A methionine on a β-strand of the target, a transporter from Halomonas, meets the binder in two ways: its backbone pairs with a binder strand, while a binder helix packs against it. The binder is an 88-residue miniprotein. All structures and binding effects here are model predictions, and experiments might show something different.

Target sequence: MLLATLVGSVLPLSAQAAELEVSDARVRVLPGDTPAAGYFQLDNNGARAVVLVGADSQAFGRVELHRSMSHEGMASMQAVDQIEVAAGGSIEFAPQGYHLMLMQPAGDIAVGDPVEITLRFEQRESLSVEFEAVPPTYL

Starting binder: SEIEEIVKVGDVSLFAEREGDEITGIVKYPPNYKDEELAKRIHELTEQLFFVGYLFALNYDKFSEEKRKKVKERLRKIAERLAKLQKQ

A model of the two together, with the target as the first chain:
Amino acid sequence: MLLATLVGSVLPLSAQAAELEVSDARVRVLPGDTPAAGYFQLDNNGARAVVLVGADSQAFGRVELHRSMSHEGMASMQAVDQIEVAAGGSIEFAPQGYHLMLMQPAGDIAVGDPVEITLRFEQRESLSVEFEAVPPTYL
Amino acid sequence: SEIEEIVKVGDVSLFAEREGDEITGIVKYPPNYKDEELAKRIHELTEQLFFVGYLFALNYDKFSEEKRKKVKERLRKIAERLAKLQKQ
Repeated sequence: MLLATLVGSVLPLSAQAAELEVSDARVRVLPGDTPAAGYFQLDNNGARAVVLVGADSQAFGRVELHRSMSHEGMASMQAVDQIEVAAGGSIEFAPQGYHLMLMQPAGDIAVGDPVEITLRFEQRESLSVEFEAVPPTYL
Repeated sequence: SEIEEIVKVGDVSLFAEREGDEITGIVKYPPNYKDEELAKRIHELTEQLFFVGYLFALNYDKFSEEKRKKVKERLRKIAERLAKLQKQ
């Protein structure tokens, strides 16, 4: 059994814990009372679609999923209720696209601070992710 | 749906559109992509305008008149900076 030797005692394959992978998780902090933006990539390596329905953090009193779109000198932004990520697919939260809108900060957040955000999914276990606080000009 | 103009400075406008409990922020601006650094600055200011605009619309009824005035002035200043970049 190759996988039993791979690194650890926890085996693998109910090793469904790696089914969802988050990378490049950062919180872009803005001055004053301006909401912060959360960005990340989520890869669904599983055989079934997953549905992201929200997020929570002890660092913020209110978190919403938002989508920005732009077309011909007009840009819009609104909350979305859920985002489906197909089996074998991925979704990127990035500027001018999807983002976490992070409101009502519980305290000051400095660049470089870790920020824990828990992603909630429909009919499956939540995923806690450590985001890094970055300055407003970071992409 | 109901659409309200929150701020207008030159060719830059911010609107909030309300439909039931849903709020859509809308920014109209002339595109300017002369170089990558300018484009980054435009996107940053547009994002600030969206985020502060959304905060304003979401909390309008909760804000005092003094707070509404202060946030609206902040929105106007962001729009002014964006409008100035459009002239470059």

That methionine is M77. Binder strand 3 and the following loop run beside it, with G25, V27 and Y29 forming backbone hydrogen bonds to target M77, A75 and G73. Helix 1 lays F50, F51 and Y54 across a methionine-rich surface, and helix 2 reaches the target loop at D33 and T34. Each trial is built on and compared with the reference, the best design so far, initially this one.

Trial 1 makes F51→V and V52→T in helix 1, and my guess from the model is that they greatly weaken binding. In the reference, F51 sits among target P35, A37, M77, H99 and M101, while V52 only grazes T34. The variant cannot be placed reliably. Valine is probably too short to fill the phenylalanine's place, though the two changes are not separated.

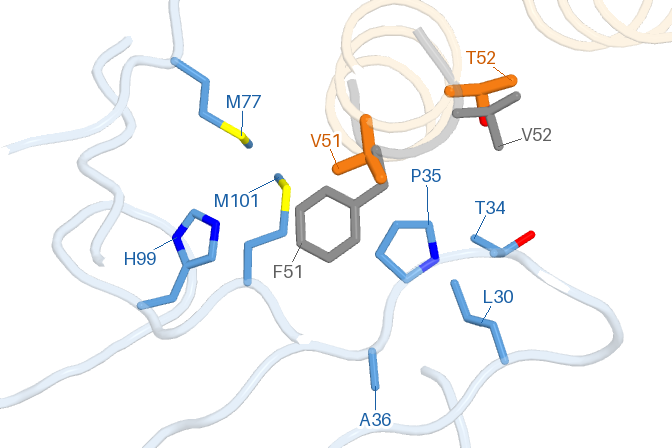
F51→V and V52→T near target P35, M77 and M101, with old side chains gray, new ones orange and target residues blue. These views use one predicted model apiece and draw its polar contacts as dashes; the text follows the consensus of the predictions, so the two can differ.

Trial 2 combines V27→A in strand 3 with H43→D in helix 1, and what this does to predicted binding is essentially nothing. A27 only brushes target M74 and A75, without the earlier backbone bond. D43 still rests against target Q96 but loses the hydrogen bond. Neither original side chain appears essential.

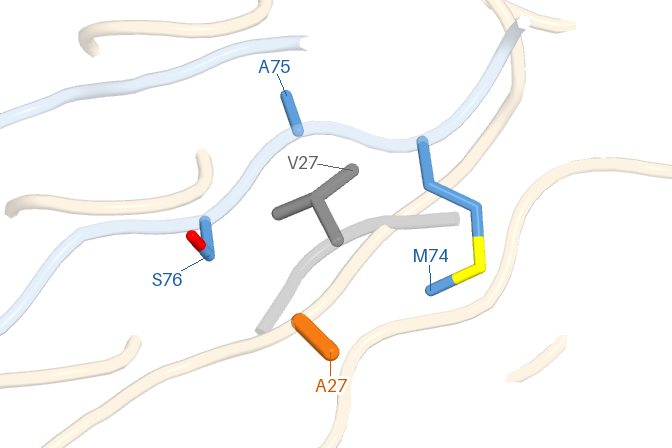
V27→A beside target M74, A75 and S76, with the old binder laid onto the new pose.

In trial 3, H43→E produces predicted binding equivalent to the reference. Glutamate also touches target Q96 without hydrogen bonding, while binder R41 and E44 pick up target Y138 and T137. The bond to Q96 again looks dispensable.

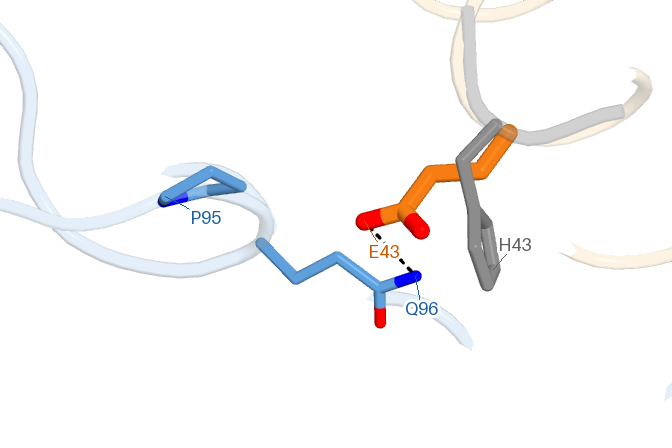
H43→E beside target P95 and Q96.

Trial 4 is F51→M, which I expect to leave binding unchanged. Methionine keeps target P35, A37 and M101 but gives up M77 and H99, and binder Q48 now meets target L30. A long, flexible hydrophobic chain seems an adequate substitute for the ring.

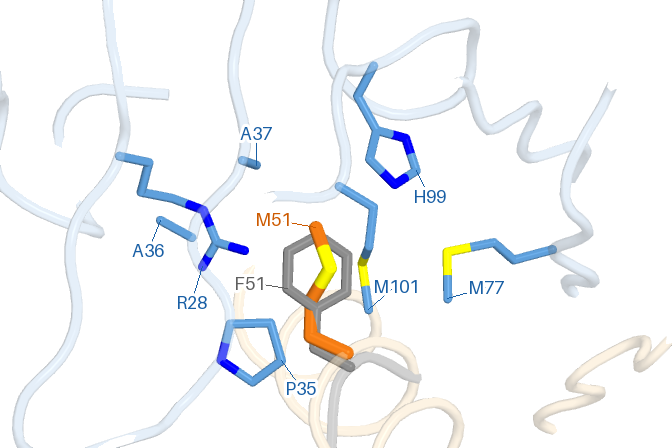
F51→M among target P35, A37, M77 and M101.

Trial 5 makes L55→V and L58→Q in helix 1, with essentially no effect on modelled binding. Position 55 keeps target P35 and exchanges D33 for M103. Position 58 trades packing against target R62 and M103 for a hydrogen bond to E64, so gains may offset losses.

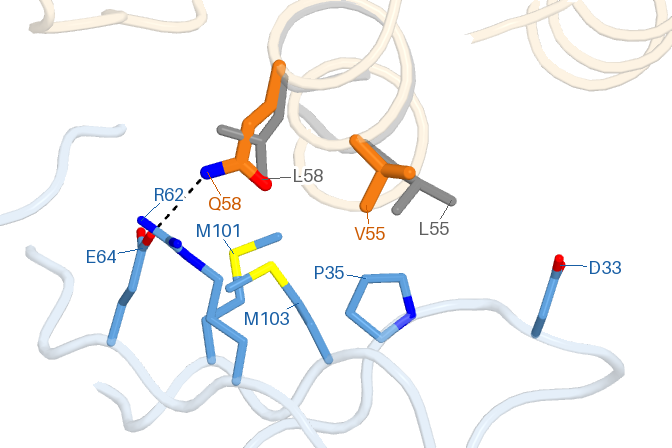
L55→V and L58→Q near target P35, R62, E64 and M103.

In trial 6, K28→M in strand 3 and R74→S in helix 2 produce looser predicted binding. Binder position 28 goes from leaning on target M74 to a backbone bond with A75. Binder I26 replaces G25 as the partner of target M77, and T24 bonds to target A79, suggesting a slipped strand register. Serine also loses the arginine's hydrogen bond to target T34. Either change could contribute.

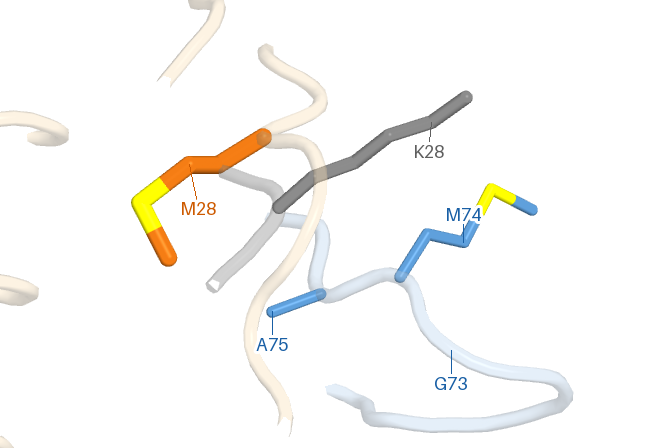
K28→M beside target G73, M74 and A75.

Trial 7 pairs E47→L with F51→Y in helix 1, and my reading of the prediction is that binding weakens. Leucine touches target M77 but cannot replace the glutamate's salt bridge to R28 or hydrogen bond to Y39. Tyrosine keeps most of the ring's contacts, losing target M77 and adding a hydrogen bond to H99. The cost may lie in the missing charge, in burying a hydroxyl, or both.

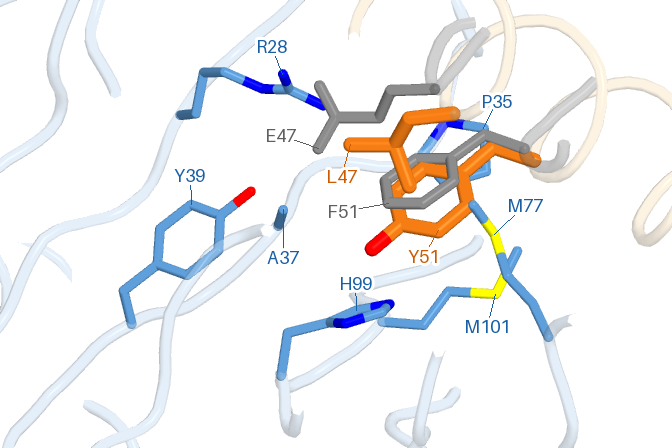
E47→L and F51→Y near target R28, Y39, M77 and H99.

Trial 8 combines F51→W with K67→R in helix 2, and what this does to computed binding is reduce it sharply. Tryptophan contacts target P35, M101 and M103, no longer reaching A37, M77 or H99, and position 67 loses its salt bridge to target D33. The binder shifts, and its Y54 stops packing against target E64 and M103. I suspect the indole is too bulky, though it is not tested alone.

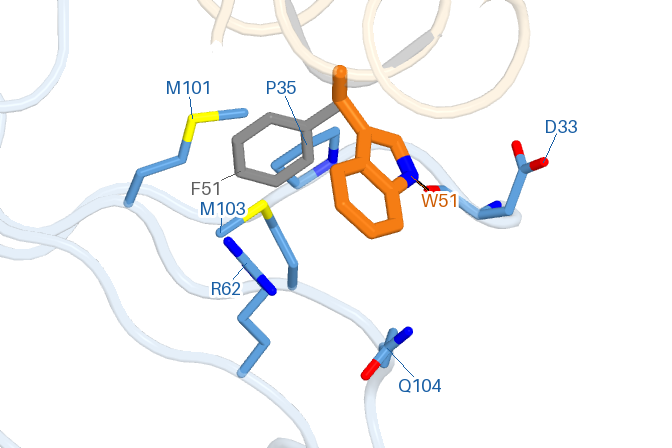
F51→W near target P35, M101 and M103, with the old binder laid onto the new pose.

In trial 9, Y29→S in the loop after strand 3 and R74→P produce much looser predicted binding. Serine keeps the backbone bond to target G73 but loses the packing there. Helix 2 gives up both the bond from position 74 to target T34 and the salt bridge from K67 to target D33. Proline may distort that helix, adding to any cost of removing the ring.

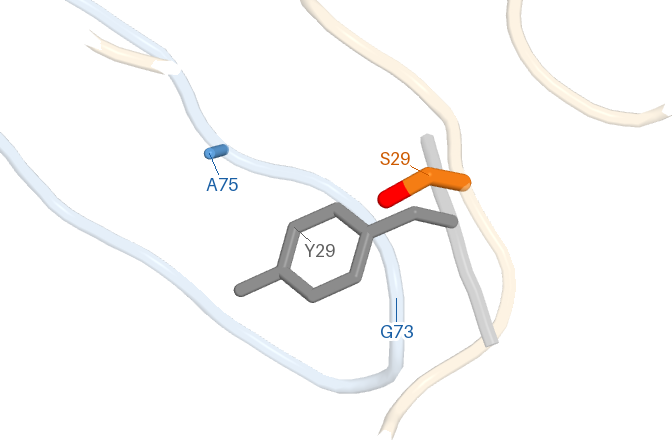
Y29→S beside target G73 and A75.

Trial 10 makes Y29→Q alone, and my guess from the model is that it greatly weakens binding. No dependable bound arrangement emerges, so there are no new contacts to read. Target G73 has no side chain, leaving exposed backbone that a flat ring can probably cover far better than a flexible amide.

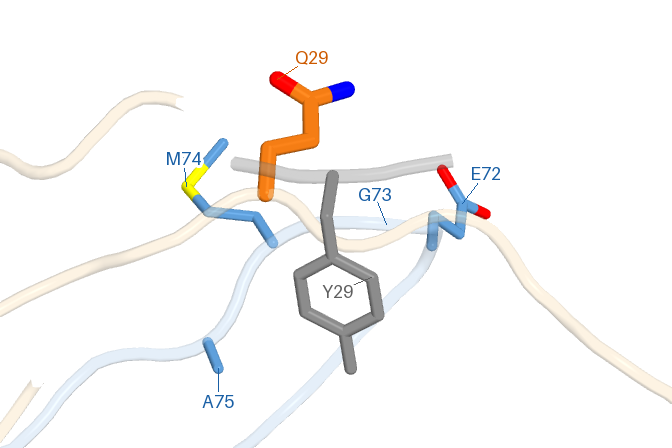
Y29→Q near target E72, G73 and M74, with the variant laid onto the earlier design's pose.

Trial 11 is R74→N, which does essentially nothing to predicted binding. The hydrogen bond to target T34 fades to a glancing touch, and binder Q48 meets target L30. Losing that bond is therefore unlikely to explain trials 6 and 9 by itself.

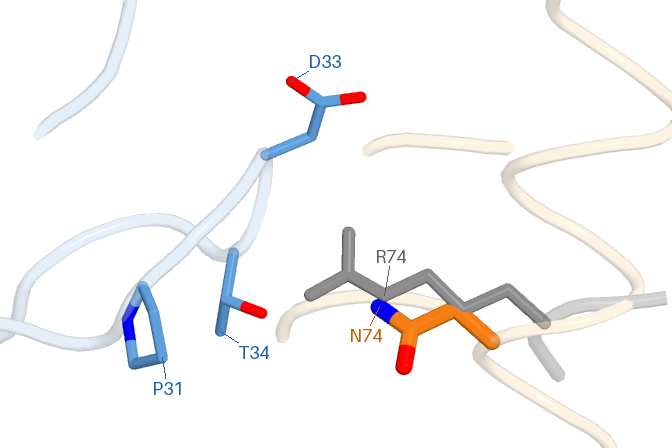
R74→N near target P31, D33 and T34.

In trial 12, E47→D and K70→E produce tighter predicted binding, and both are carried into a new reference. The shorter aspartate keeps the salt bridge to target R28 but drops the bond to Y39. Position 70, in helix 2, has no lasting target contact before or after. Elsewhere, binder E44 meets target Y138, R74 forms a salt bridge with target D33, and R81 bonds to the backbone of target L139. These additions may explain the gain, but neither change can be credited alone.

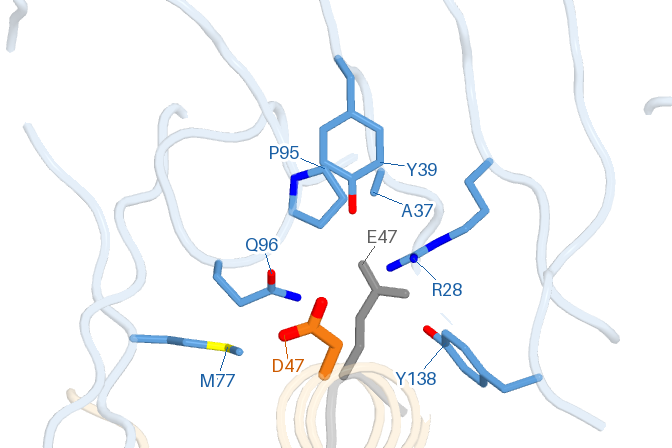
E47→D near target R28, Y39 and Y138.

Trial 13 is F50→L in helix 1, which I expect to strengthen binding, and it joins the reference. In the trial 12 design, F50 touches only target M77, whereas leucine lies against A75, S76 and M77. Binder R81 loses its bond to target L139. The smaller side chain may fit the strand more comfortably, but phenylalanine reaches the same residues in the starting design, so contacts explain this only partly.

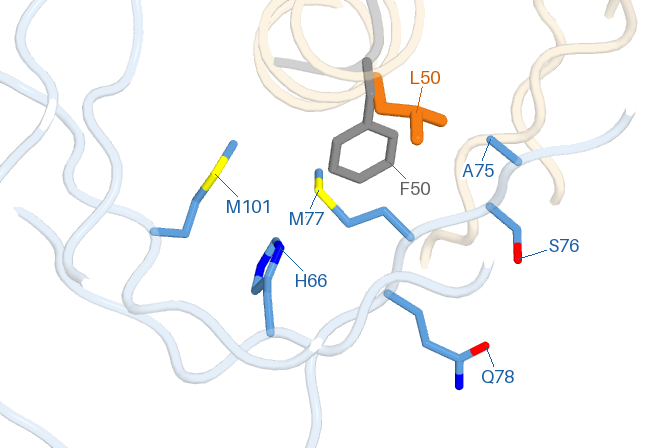
F50→L beside target A75, S76 and M77.

Trial 14 makes V52→I and L55→Y, and their modelled effect on binding is negligible. Isoleucine rests more fully on target T34, and tyrosine keeps P35 while adding packing and a hydrogen bond to D33. Binder Y54, however, loses target M77 and M103, perhaps cancelling those gains.

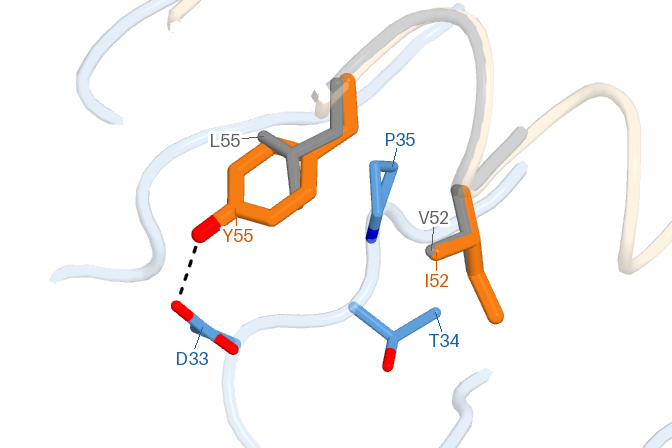
V52→I and L55→Y beside target D33, T34 and P35.

In trial 15, H43→A produces equivalent predicted binding. Even alanine touches target Q96, supporting the view that this position asks little of its side chain. Binder Y54 loses target M103, and R74 its salt bridge to target D33, at no evident cost.

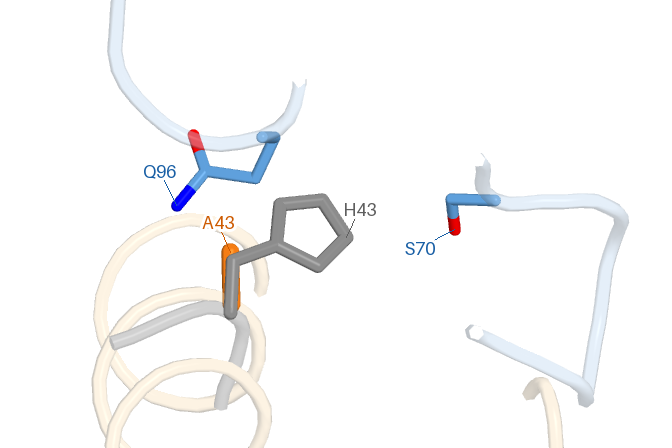
H43→A near target S70 and Q96.

Trial 16 takes L55→Y alone, and I read the prediction as unchanged binding. Tyrosine again keeps target P35 and bonds to D33, and binder L45 gains target Y138. Binder Y54 again loses target M77 and M103, so this trade does not require the change at position 52.

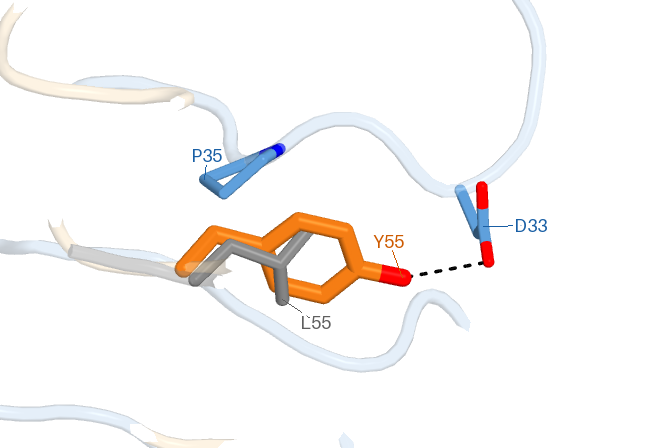
L55→Y beside target D33 and P35.

Trial 17 pairs F51→H with L55→I, and what they do to computed binding is essentially nothing. Histidine stays against target P35, M77 and M101 and hydrogen bonds to R28 and H99, while isoleucine adds M103. Binder D47 loses its salt bridge to target R28, and L58 its contact with target M103. The new partners may simply stand in for the old.

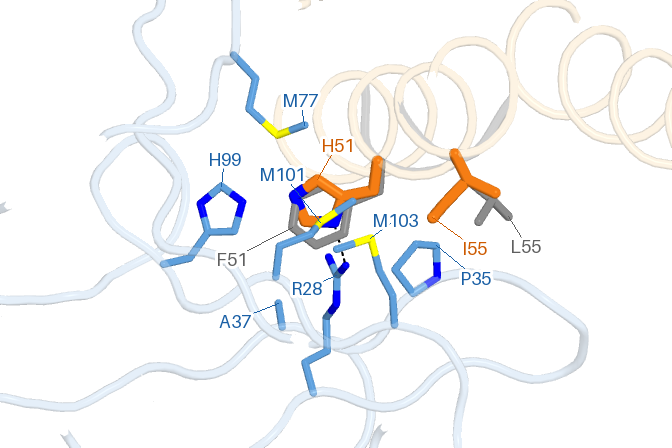
F51→H and L55→I among target R28, P35, H99 and M103.

In trial 18, Y29→R produces far looser predicted binding. The backbone bond to target G73 survives, but packing against G73 and M74 disappears. Further off, binder F51 loses target P35, and R74 its salt bridge to target D33. As with serine and glutamine, the likely deficit is the missing aromatic face.

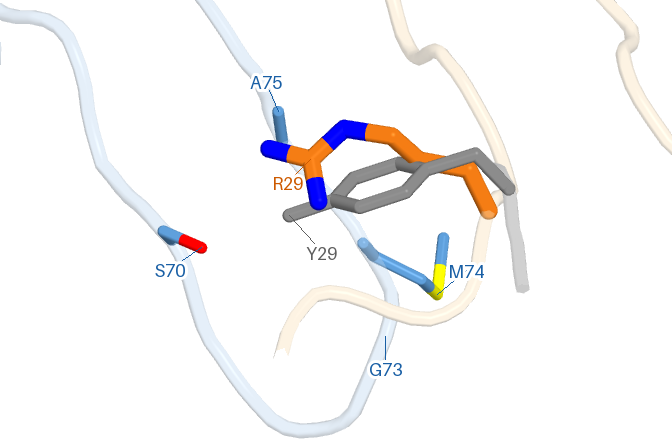
Y29→R near target S70, G73 and M74.

Trial 19 makes F51→M and L55→Q, which I expect to leave binding unchanged. Methionine contacts target P35, A36, A37, M77 and M101, and glutamine keeps P35 while bonding to the backbone of D33. This may balance two drawbacks: binder D47 loses its salt bridge to target R28, and binder E70 comes near the like charge of target D33.

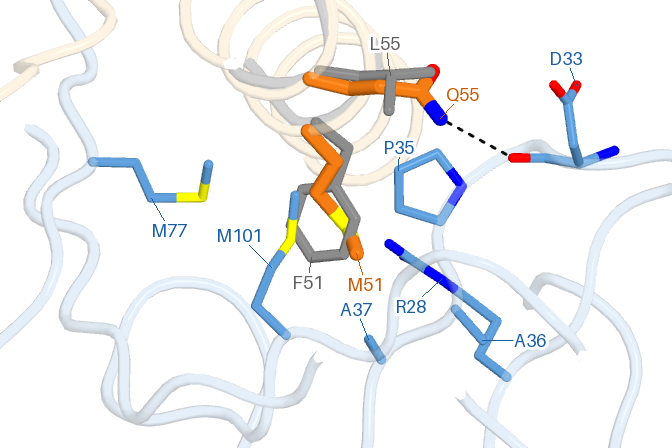
F51→M and L55→Q near target D33, P35, M77 and M101.

The best design is the trial 13 reference, carrying E47→D, F50→L and K70→E. It is predicted to bind far better than the start, with a confidently modelled interface.

Final binder: SEIEEIVKVGDVSLFAEREGDEITGIVKYPPNYKDEELAKRIHELTDQLLFVGYLFALNYDKFSEEKRKEVKERLRKIAERLAKLQKQ

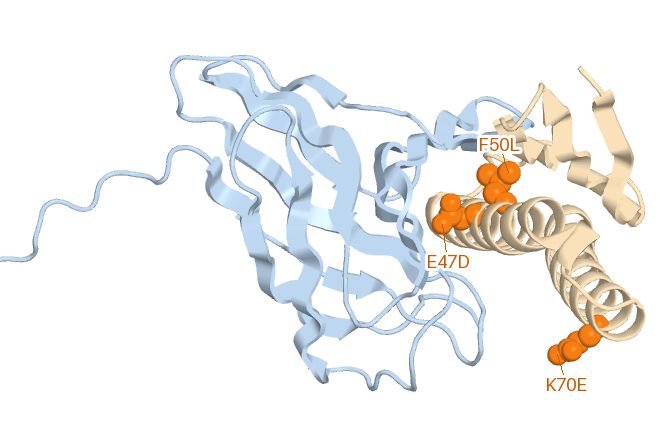
The final complex, with the target pale blue, the binder pale orange and the side chains from E47→D, F50→L and K70→E as orange spheres.

The predictions favor a binder strand paired with the target backbone from G73 to M77, followed by tyrosine at binder position 29 to cover target G73 and M74. On helix 1 they favor leucine at 50 against the target strand and an acid at 47 facing target R28, with aspartate doing best in the company of glutamate at 70. Position 51 suits a medium-to-large side chain against target P35 and M101: phenylalanine, methionine or, alongside isoleucine at 55, histidine. Binder Y54 bonds to target E64 and spans the methionine surface, though it is never varied. Binder positions 43 and 55 are permissive, and extra hydrogen bonds from 55 bring no net gain.

The predictions most clearly disfavor replacing binder Y29 with a flexible polar chain. On the less certain evidence of paired changes, they also argue against valine, tryptophan or tyrosine at 51, leucine at 47, proline within helix 2, and changes that shift the strand register.